A surface that mixes exposed leucines and a tryptophan with histidines, acids and bare loop backbone poses an awkward problem: a binder has to cover the greasy parts without stranding the polar groups between them. Here that surface belongs to a Burkholderiales protein containing a HicB-like antitoxin domain, and the binder is an antibody Fv.

Target: MDIPIVIFKDEGSVYGVSVPDIQGVHSWGDTVEDALKNVKEAITCHIETLVELGEPVEIGQSKIGDLQADPQYVGGIWALVMIDLDQRDSNP

Starting Fv: VH: QVQLVQSGAEVKKPGSSVKVSCKASGYTFTDYIISWVRQAPGQGLEWMGRIDPEDGDTNYAQKFQGRVTITADKSTSTAYMELSSLRSEDTAVYYCARSPPSAIRMILFVYWGQGTTVTVSS VL: QSVLTQPPSASGTPGQRVTISCSGSSSNIRFTQVNWYQQLPGTAPKLLIYDDVYRLRGVPDRFSGSKSGTSASLAISGLQSEDEADYYCAAYDYSLSAGVFGGGIKLTVL

Modelled complex:
């Protein structure tokens, strides 16, 4: 499953990451490459936590082109990250 | 059923050390992070540090760096926090708490120990 | 000095809505998860809200969390006397490489 993410350069030499289609998922990295790796882990851990705590897993199905119109994401670097949900108990 | 059971109250003199235990049960000990959080009387919560019991990796708040040592014993499913060079300001309730095995989620505490009162007085 | 700033106290009457704020920065609230804890006197803290917005099972639905930029809020609607407690926001701060708590807010129900 491909999930849109947006990367921002933070003032402190760090890249912050938002995941518009999944509430409550955040990550950061010292490089763009680390931020991408860390966001995949963050998404995975968040979904596992929701399942463990008995919450439904809700993932939006936005397209990057539509998200780019949102002022809150101006200046971000966009990517799609692939998350394998087939090996989980949760319903993607 | 996840439980974190801490050792009993301690009374210590300034300059000494204290070692508080946190025995985990009801889950696979090496699958989760253990953090230590303290609360001085009438004050707020203060994160001290954490350990990943799987590999023994630790991280400490700068305030406690050099005075705190957090360890874990896989064979007994027990984490320990040792604080040295005690001062009166270290009088607090000390809690252990469990979080998911991810650095970015290390402040997510569903399960807490009951707390251990440490009193530092001369 | 708390990295996360909360007002020291708030009050309300039964049935009212109260909003408790938590102010931070890009190194914590904006790019890390915010969790909210309730603490009754003499007890360990209790998780209410995790990952900005999710209510832990068993927490009344009158509790809700939200985040905007570098600020987070806990709202309590239909305030009840048992809601009188201390409330803490918490997040990871990547510039400090540490977990951080707000200074806590004492909520009084009049």
């Amino acid at each position: 499953m491909d999930i849109p993410i947006v990367i921002f350069k933070d003032e402190g030499s760090v890249y912050g990451v938002s995941v518009p289609d999944i509430q409550g998922v955040h990550s950061w990295g010292d490089t763009v490459e680390d931020a991408l790796k860390n966001v995949k882990e963050a998404i995975t851990c968040h979904i596992e936590t929701l399942v463990e705590l008995g919450e439904p897993v809700e993932i939006g199905q936005s397209k990057i082109g539509d998200l780019q119109a949102d002022p809150q994401y101006v200046g971000g670097i966009w990517a799609l990250v692939m998350i394998d949900l087939d090996q989980r108990d949760s319903n993607p | 059923q996840v439980q974190l059971v801490q050792s009993g109250a301690e009374v210590k003199k300034p300059g000494s050390s204290v070692k508080v235990s946190c025995k985990a049960s009801g889950y696979t000990f090496t699958d989760y992070i253990i953090s230590w959080v303290r609360q001085a009387p009438g004050q707020g919560l203060e994160w001290m540090g954490r350990i990943d019991p799987e590999d023994g990796d630790t991280n400490y708040a700068q305030k406690f760096q050099g005075r705190v040592t957090i360890t874990a014993d896989k064979s007994t499913s027990t984490a320990y926090m040792e604080l040295s060079s005690l001062r009166s300001e270290d009088t607090a309730v000390y809690y252990c708490a469990r979080s998911p095995p991810s650095a970015i989620r290390m402040i997510l505490f569903v399960y807490w120990g009951q707390g251990t009162t440490v009193t530092v007085s001369s | 000095q708390s990295v996360l700033t909360q007002p020291p106290s708030a009050s309300g009457t039964p049935g009212q809505r109260v909003t408790i704020s938590c102010s931070g920065s890009s190194s914590n609230i904006r790019f890390t998860q915010v969790n909210w804890y309730q603490q009754l006197p003499g007890t360990a803290p209790k998780l209410l809200i995790y990952d900005d917005v999710y209510r832990l099972r068993g927490v009344p639905d009158r509790f809700s969390g939200s985040k905007s930029g570098t600020s987070a809020s806990l709202a309590i609607s239909g305030l009840q006397s048992e809601d009188e407690a201390d409330y803490y926001c918490a997040a990871y701060d990547y510039s400090l490489s540490a977990g951080v708590f707000g200074g806590g807010i004492k909520l009084t129900v009049l």

Nothing here has been assayed; every structure and effect on binding is a model's prediction. Binder residues are marked VH or VL, unmarked residues belong to the target, and numbering is sequential along each chain. Each variant is built on and compared with the reference, the best design so far.

## Variant 1

VH Ile104 rests against Ala42, and VH Val110 against Leu53. VL Tyr54 lies across Gln23, His46 and Leu50, hydrogen-bonding to His46 and the Gln23 backbone. Does binding survive VH Ile104→Thr, VH Val110→Thr and VL Tyr54→Asn intact?

Result: No, it is predicted to weaken. VH Thr104 meets Trp28 instead, while VH Thr110 and VL Asn54 only graze the target's helix. Poorer cover of the leucines is a plausible cause.

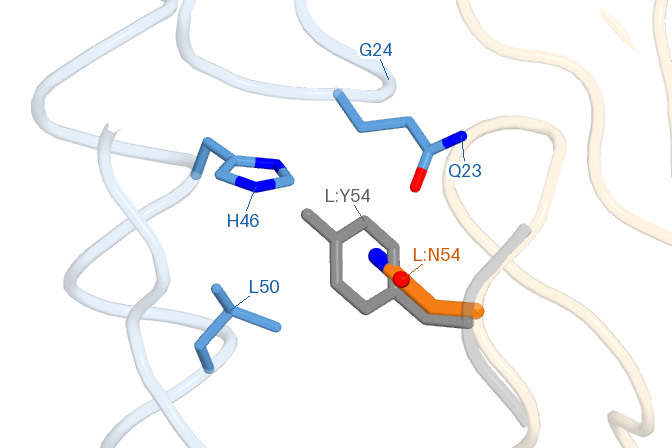
VL Tyr54→Asn beside Gln23, His46 and Leu50, with the old side chain gray, the new one orange and target residues blue. Each close-up shows one of several predicted models, with close polar atoms joined by dashes; only those that persist from model to model count as bonds in the text.

## Variant 2

VL Gln33 hydrogen-bonds to the Gly24 and His26 backbone, VL Asp51 to His46, and VL Tyr94 to Asp10 while covering Val14 and Trp28. Is a variant with VL Gln33→Leu, VL Asp51→Ala and VL Tyr94→Leu worse at binding than the reference?

Result: Yes, far worse in the model. The new leucines touch Gly24 and Trp28, but all those hydrogen bonds vanish and the Fv shifts. Together, the polar contacts probably help position it.

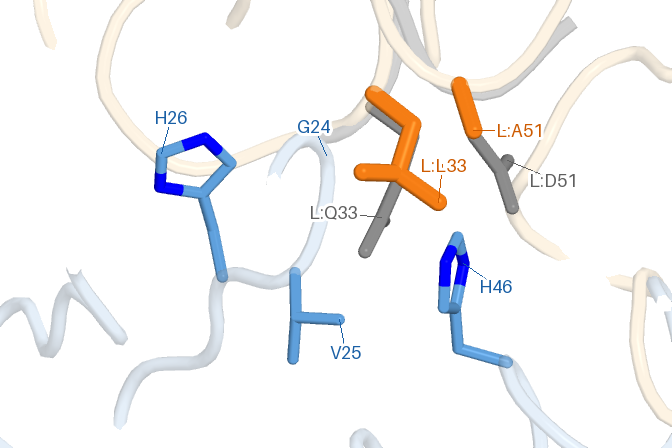
VL Gln33→Leu and VL Asp51→Ala beside Gly24, His26 and His46.

## Variant 3

VL Phe31 covers Phe8, Gly16 and Val17, VL Asp52 hydrogen-bonds to His26, and VL Tyr54 bridges the Gln23 loop and the helix. What do VL Phe31→Tyr, VL Asp52→Ser and VL Tyr54→Val do to the strength of the complex?

Result: They are predicted to weaken it. VL Tyr31 gains a hydrogen bond to Asp10, but VL Ser52 has no lasting contact and VL Val54 keeps only Leu50. The losses appear to outweigh the gains.

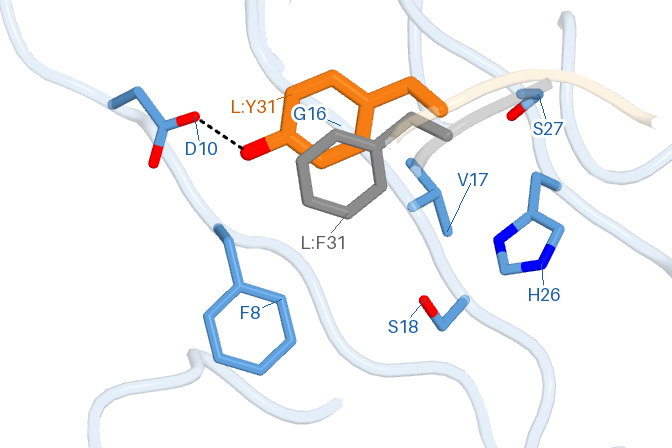
VL Phe31→Tyr beside Phe8, Asp10 and Gly16.

## Variant 4

VH Pro100, in CDR-H3, just brushes Thr49. Does binding survive VH Pro100→Ala intact?

Result: Yes, and predicted binding improves, making this the reference. The alanine has no lasting contact, but nearby VH Ala103 now meets Trp28. Removing proline's backbone constraint may let the loop settle better.

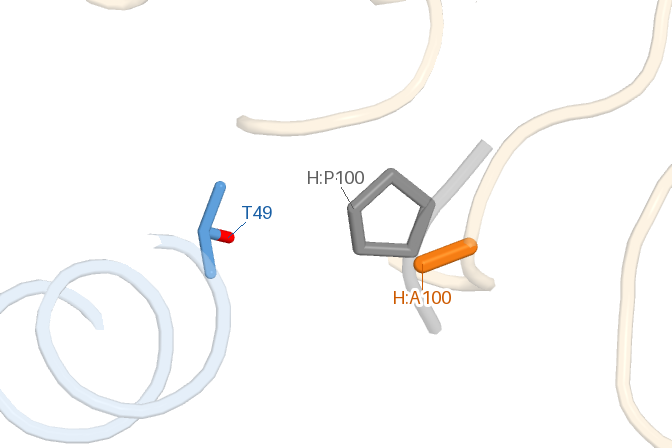
VH Pro100→Ala beside Thr49.

## Variant 5

VL Ser27, in CDR-L1, has no regular partner on the target. Is the VL Ser27→Arg variant worse at binding than the reference?

Result: No, the predictions are comparable, and serine stays. The arginine only skims Asp10, apparently too loosely for the opposite charges to help.

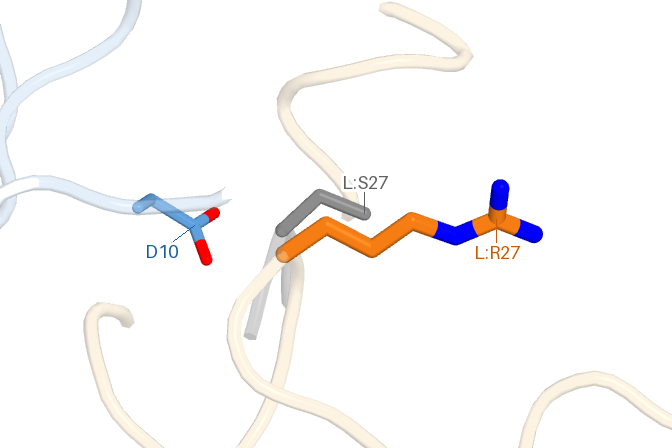
VL Ser27→Arg beside Asp10.

## Variant 6

VH Pro101 makes no lasting contact, VH Ile104 touches Trp28 and Ala42, and VL Tyr54 spans Gln23, His46 and Leu50. What do VH Pro101→Ala, VH Ile104→Thr and VL Tyr54→Asn do to the complex?

Result: They weaken it in the model. VH Ala101 remains unengaged, VH Thr104 keeps only Ala42, and VL Asn54 scarcely reaches the tyrosine's partners. The smaller side chains probably leave the interface underfilled.

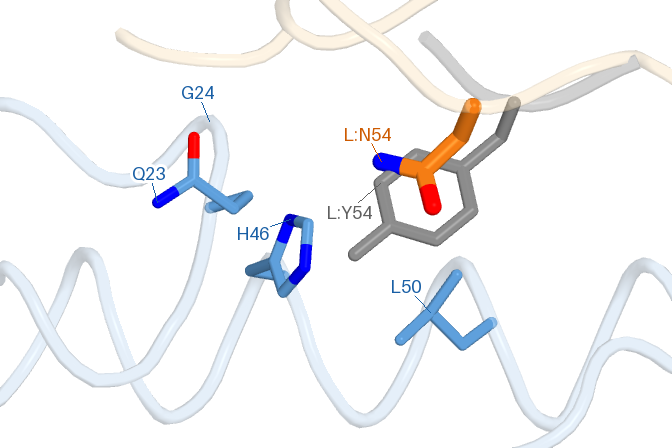
VL Tyr54→Asn beside Gln23, His46 and Leu50.

## Variant 7

VH Tyr32 hydrogen-bonds to Glu52, VH Phe109 has no regular partner, and VL Tyr94 covers Val14 and Trp28. Does binding survive VH Tyr32→Lys, VH Phe109→Ile and VL Tyr94→Ile intact?

Result: Yes, and it is predicted to improve, so all three enter the reference. VH Lys32 forms a salt bridge with Glu52 and VL Ile94 preserves the nonpolar contacts, though CDR-H3 loses some packing. The charge pair is a likely contributor, but it is not tested alone.

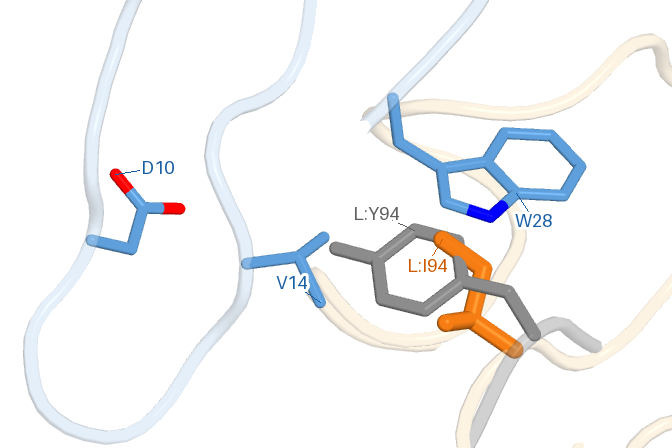
VL Tyr94→Ile beside Asp10, Val14 and Trp28.

## Variant 8

VH Thr30, VH Pro101 and VH Ile107 have no consistent contact with the target. Is a variant with VH Thr30→Asp, VH Pro101→Ala and VH Ile107→Val worse at binding than the reference?

Result: No, they are computed to be comparable, and the reference stands. The replacements do not engage the target either, which probably explains the tie.

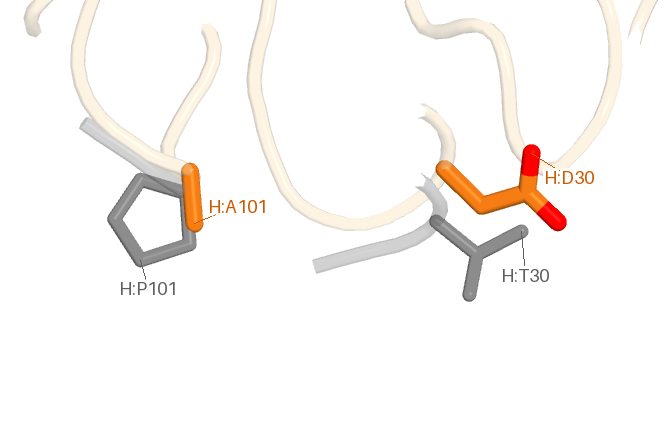
VH Pro101→Ala and VH Thr30→Asp, with no target residue near enough to draw.

## Variant 9

VH Ile104 touches Trp28, VH Arg105 hydrogen-bonds to Thr49, and VL Ile94 covers Val14 and Trp28. What do VH Ile104→Val, VH Arg105→His and VL Ile94→Tyr do to the strength of the complex?

Result: They are predicted to weaken it. Yet each replacement keeps those partners and adds others. VL Ser26 slips off Asp10, but the contacts offer no clear explanation.

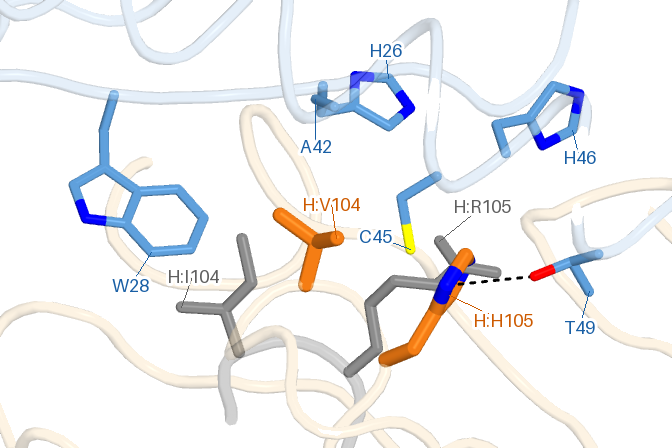
VH Arg105→His and VH Ile104→Val beside Trp28, Ala42, Cys45, His46 and Thr49.

## Variant 10

VL Asp52, in CDR-L2, sits against Gly24 and hydrogen-bonds to His26. Does binding survive VL Asp52→Tyr intact?

Result: No, modelled binding weakens. The tyrosine only brushes Gln23 and His26, and the hydrogen bond is gone. A compact carboxylate seems to suit this histidine better than a bulky ring does.

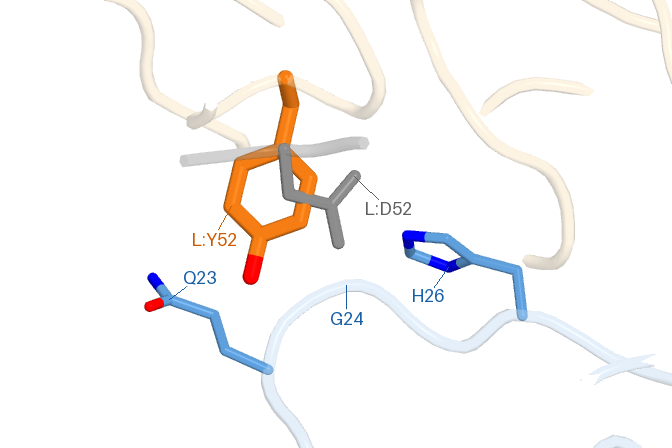
VL Asp52→Tyr beside Gln23, Gly24 and His26.

## Variant 11

VL Tyr54, in CDR-L2, makes its two hydrogen bonds and now lies against Glu55 as well as Gln23, His46 and Leu50. Is the variant with VL Tyr54→Asn alone worse at binding than the reference?

Result: Yes, it is predicted to be far worse. Only a faint contact with Gln23 remains at this position. Asparagine can form hydrogen bonds, but it appears too short to bridge loop and helix.

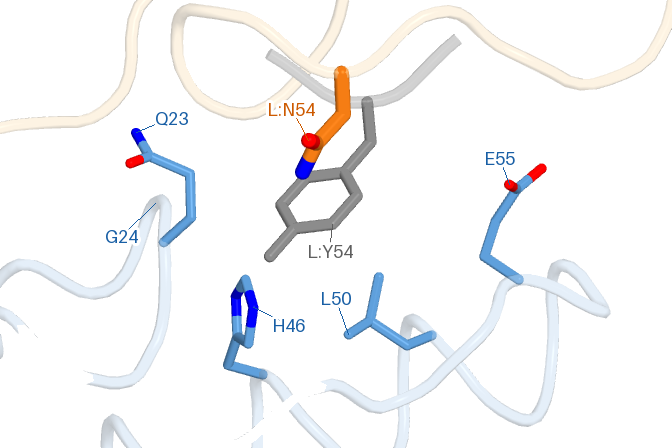
VL Tyr54→Asn beside Gln23, His46, Leu50 and Glu55.

## Variant 12

VH Met106 has no regular partner, VL Tyr54 bonds to Gln23 and His46, and VL Ile94 covers Val14 and Trp28. What do VH Met106→Glu, VL Tyr54→Phe and VL Ile94→Tyr do to the complex?

Result: They weaken it greatly in the model. VL Phe54 keeps most of the packing but neither hydrogen bond, VL Tyr94 bonds to Asp10, and VH Glu106 finds no partner. The missing hydroxyl may matter, as may adding negative charge near an acidic target; this variant cannot separate them.

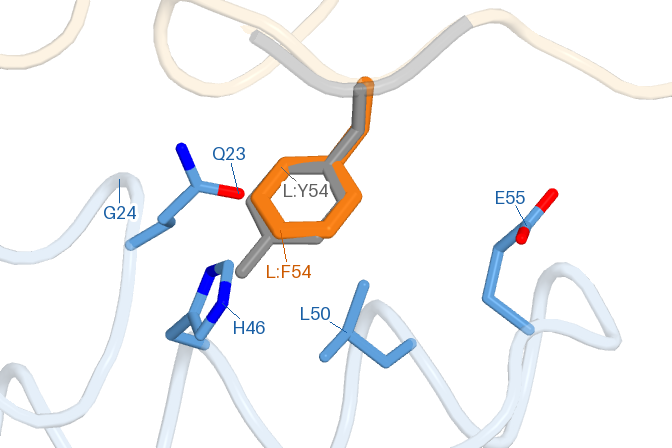
VL Tyr54→Phe beside Gln23, His46, Leu50 and Glu55.

## Variant 13

VH Arg98 forms a salt bridge with Glu52, VH Arg105 bonds to Thr49, and the framework residue VL Tyr50 covers Thr49, Leu50 and Leu53. Does binding survive VH Arg98→Tyr, VH Arg105→Thr and VL Tyr50→Ile intact?

Result: No, predicted binding falls sharply. The salt bridge becomes a hydrogen bond, VH Thr105 disengages, and VL Ile50 hardly reaches the leucines. VL Tyr54 also loses both hydrogen bonds, suggesting a broadly loosened hold on the helix.

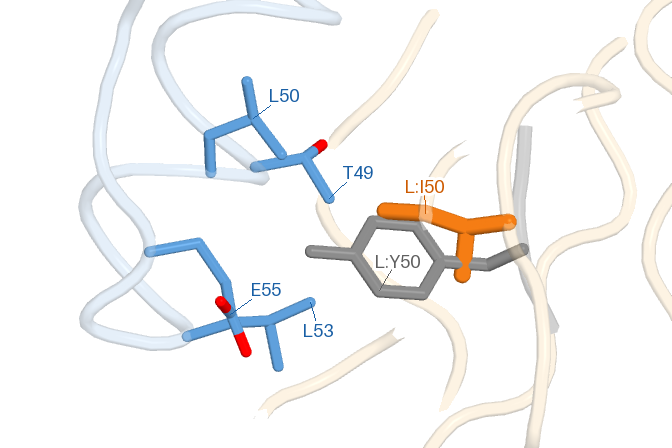
VL Tyr50→Ile beside Thr49, Leu50 and Leu53.

## Variant 14

VL Tyr54 combines bonds to Gln23 and His46 with ring packing along the helix. Is the VL Tyr54→Lys variant worse at binding than the reference?

Result: Yes, worse by prediction. Lysine makes both hydrogen bonds but gives up the packing against His46, Leu50 and Glu55. Reaching the polar partners is apparently not enough without the ring.

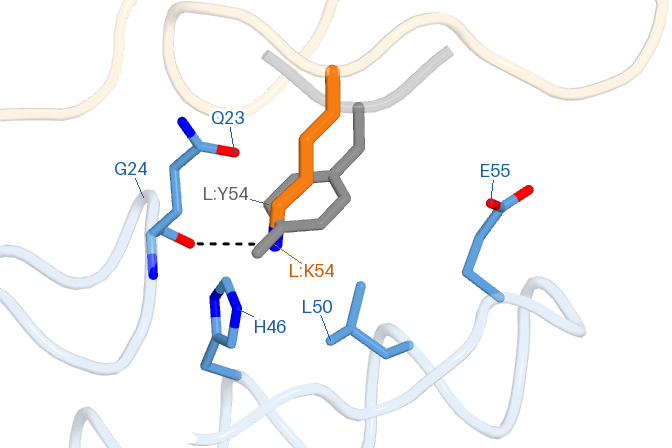
VL Tyr54→Lys beside Gln23, His46, Leu50 and Glu55.

## Variant 15

VH Arg105 bonds to Thr49, VH Leu108 grazes it, and VL Tyr54 links Gln23 to the helix. What do VH Arg105→Tyr, VH Leu108→Met and VL Tyr54→Asn do to the strength of the complex?

Result: They are computed to weaken it. VH Tyr105 engages Cys45 and His46, and VH Met108 rests on Thr49, but VL Asn54 only skims Gln23. The drop is smaller than with the asparagine alone, so the VH pair may partly compensate.

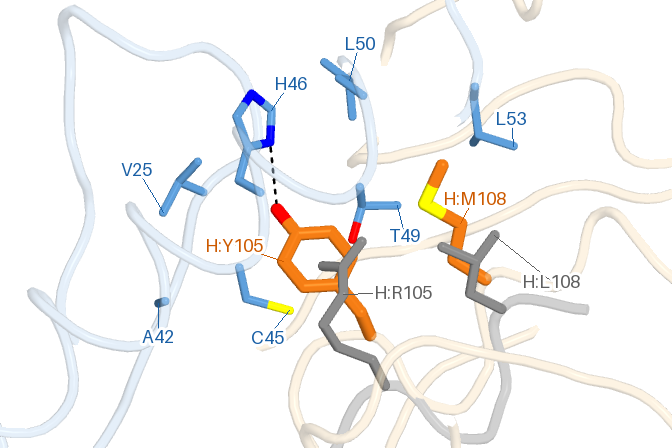
VH Arg105→Tyr and VH Leu108→Met beside Cys45, His46 and Thr49.

## Variant 16

VH Arg105 reaches from CDR-H3 to hydrogen-bond with Thr49. Does binding survive VH Arg105→His intact?

Result: Yes, intact in the model, though with no gain the arginine stays. Histidine keeps the bond and leans on Cys45 and Thr49, suggesting that arginine's length and charge are dispensable here.

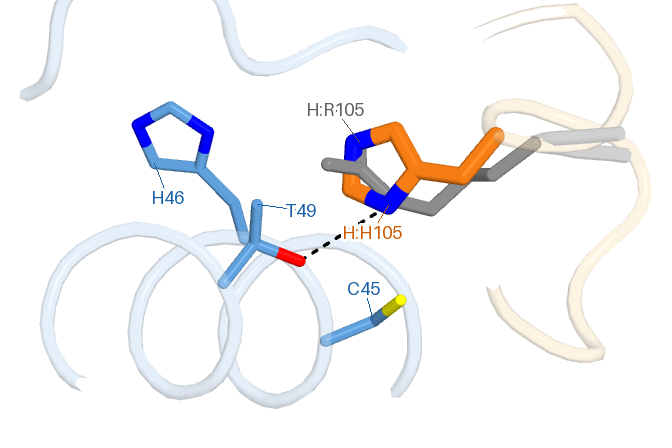
VH Arg105→His beside Cys45, His46 and Thr49.

## Variant 17

VL Asp52 touches Gly24 and hydrogen-bonds to His26. Is the VL Asp52→Met variant worse at binding than the reference?

Result: Yes, far worse in the prediction. Methionine lies against both residues but makes no hydrogen bond. Serine and tyrosine lose that bond too, so it is probably what makes aspartate valuable.

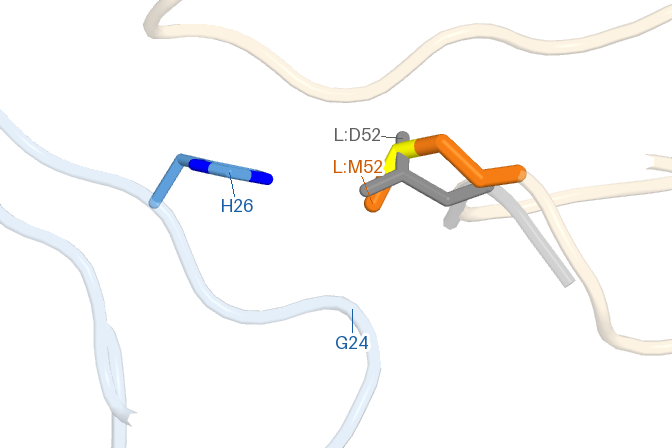
VL Asp52→Met beside Gly24 and His26.

## Variant 18

VH Thr28 and VH Pro101 have no lasting contacts, while VL Asp51 touches and hydrogen-bonds to His46. What do VH Thr28→Ser, VH Pro101→Ala and VL Asp51→His do to the complex?

Result: They are predicted to strengthen it, and all three are kept. VL His51 retains the His46 bond and adds packing against Thr49, VH Ala101 brushes the helix, and VH Met106 meets Cys45. The added packing may outweigh two lost hydrogen bonds, VH Arg105 to Thr49 and VL Tyr54 to His46, though no single substitution can take the credit.

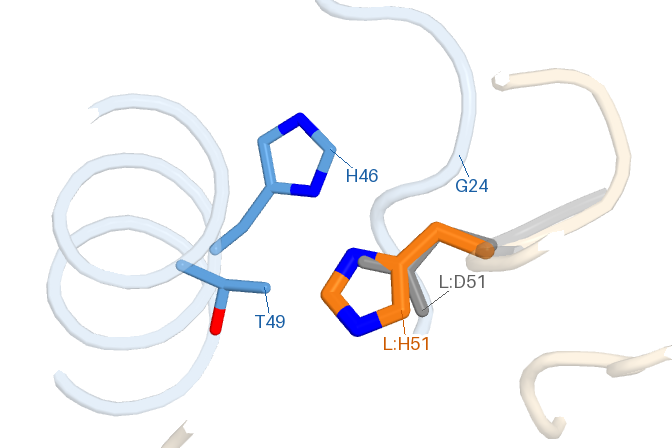
VL Asp51→His beside Gly24, His46 and Thr49.

## The final design

Variant 18 is the best overall, with a confidently modelled interface and far better predicted binding than the start. Its VH carries Thr28→Ser, Tyr32→Lys, Pro100→Ala, Pro101→Ala and Phe109→Ile, and its VL carries Asp51→His and Tyr94→Ile.

Final Fv: VH: QVQLVQSGAEVKKPGSSVKVSCKASGYSFTDKIISWVRQAPGQGLEWMGRIDPEDGDTNYAQKFQGRVTITADKSTSTAYMELSSLRSEDTAVYYCARSAASAIRMILIVYWGQGTTVTVSS VL: QSVLTQPPSASGTPGQRVTISCSGSSSNIRFTQVNWYQQLPGTAPKLLIYHDVYRLRGVPDRFSGSKSGTSASLAISGLQSEDEADYYCAAYDISLSAGVFGGGIKLTVL

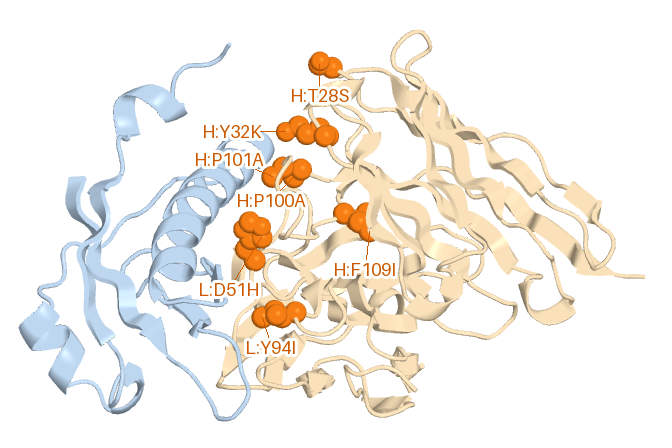
The final complex, with the target pale blue, the binder pale orange and side chains that differ from the start as orange spheres.

## What this target wants

The clearest predicted preferences lie in CDR-L2: tyrosine at VL 54, with its ring on the helix and its hydroxyl at the Gln23 backbone, and aspartate at VL 52 to pair with His26.

On the less direct evidence of combined substitutions, the predictions favor hydrogen-bonding side chains at VL 33 and VL 51, an aromatic at VL 50 over the leucines, and positive charges at VH 32 and VH 98 around Glu52. Isoleucine at VL 94 appears sufficient to cover Val14 and Trp28. In CDR-H3, single substitutions favor alanine over proline at VH 100 and allow arginine or histidine at VH 105.

The predictions argue against shrinking the side chains that cover the helix, and against swapping the polar partners of the Gln23–His26 loop for nonpolar ones, even when the replacement still touches the target.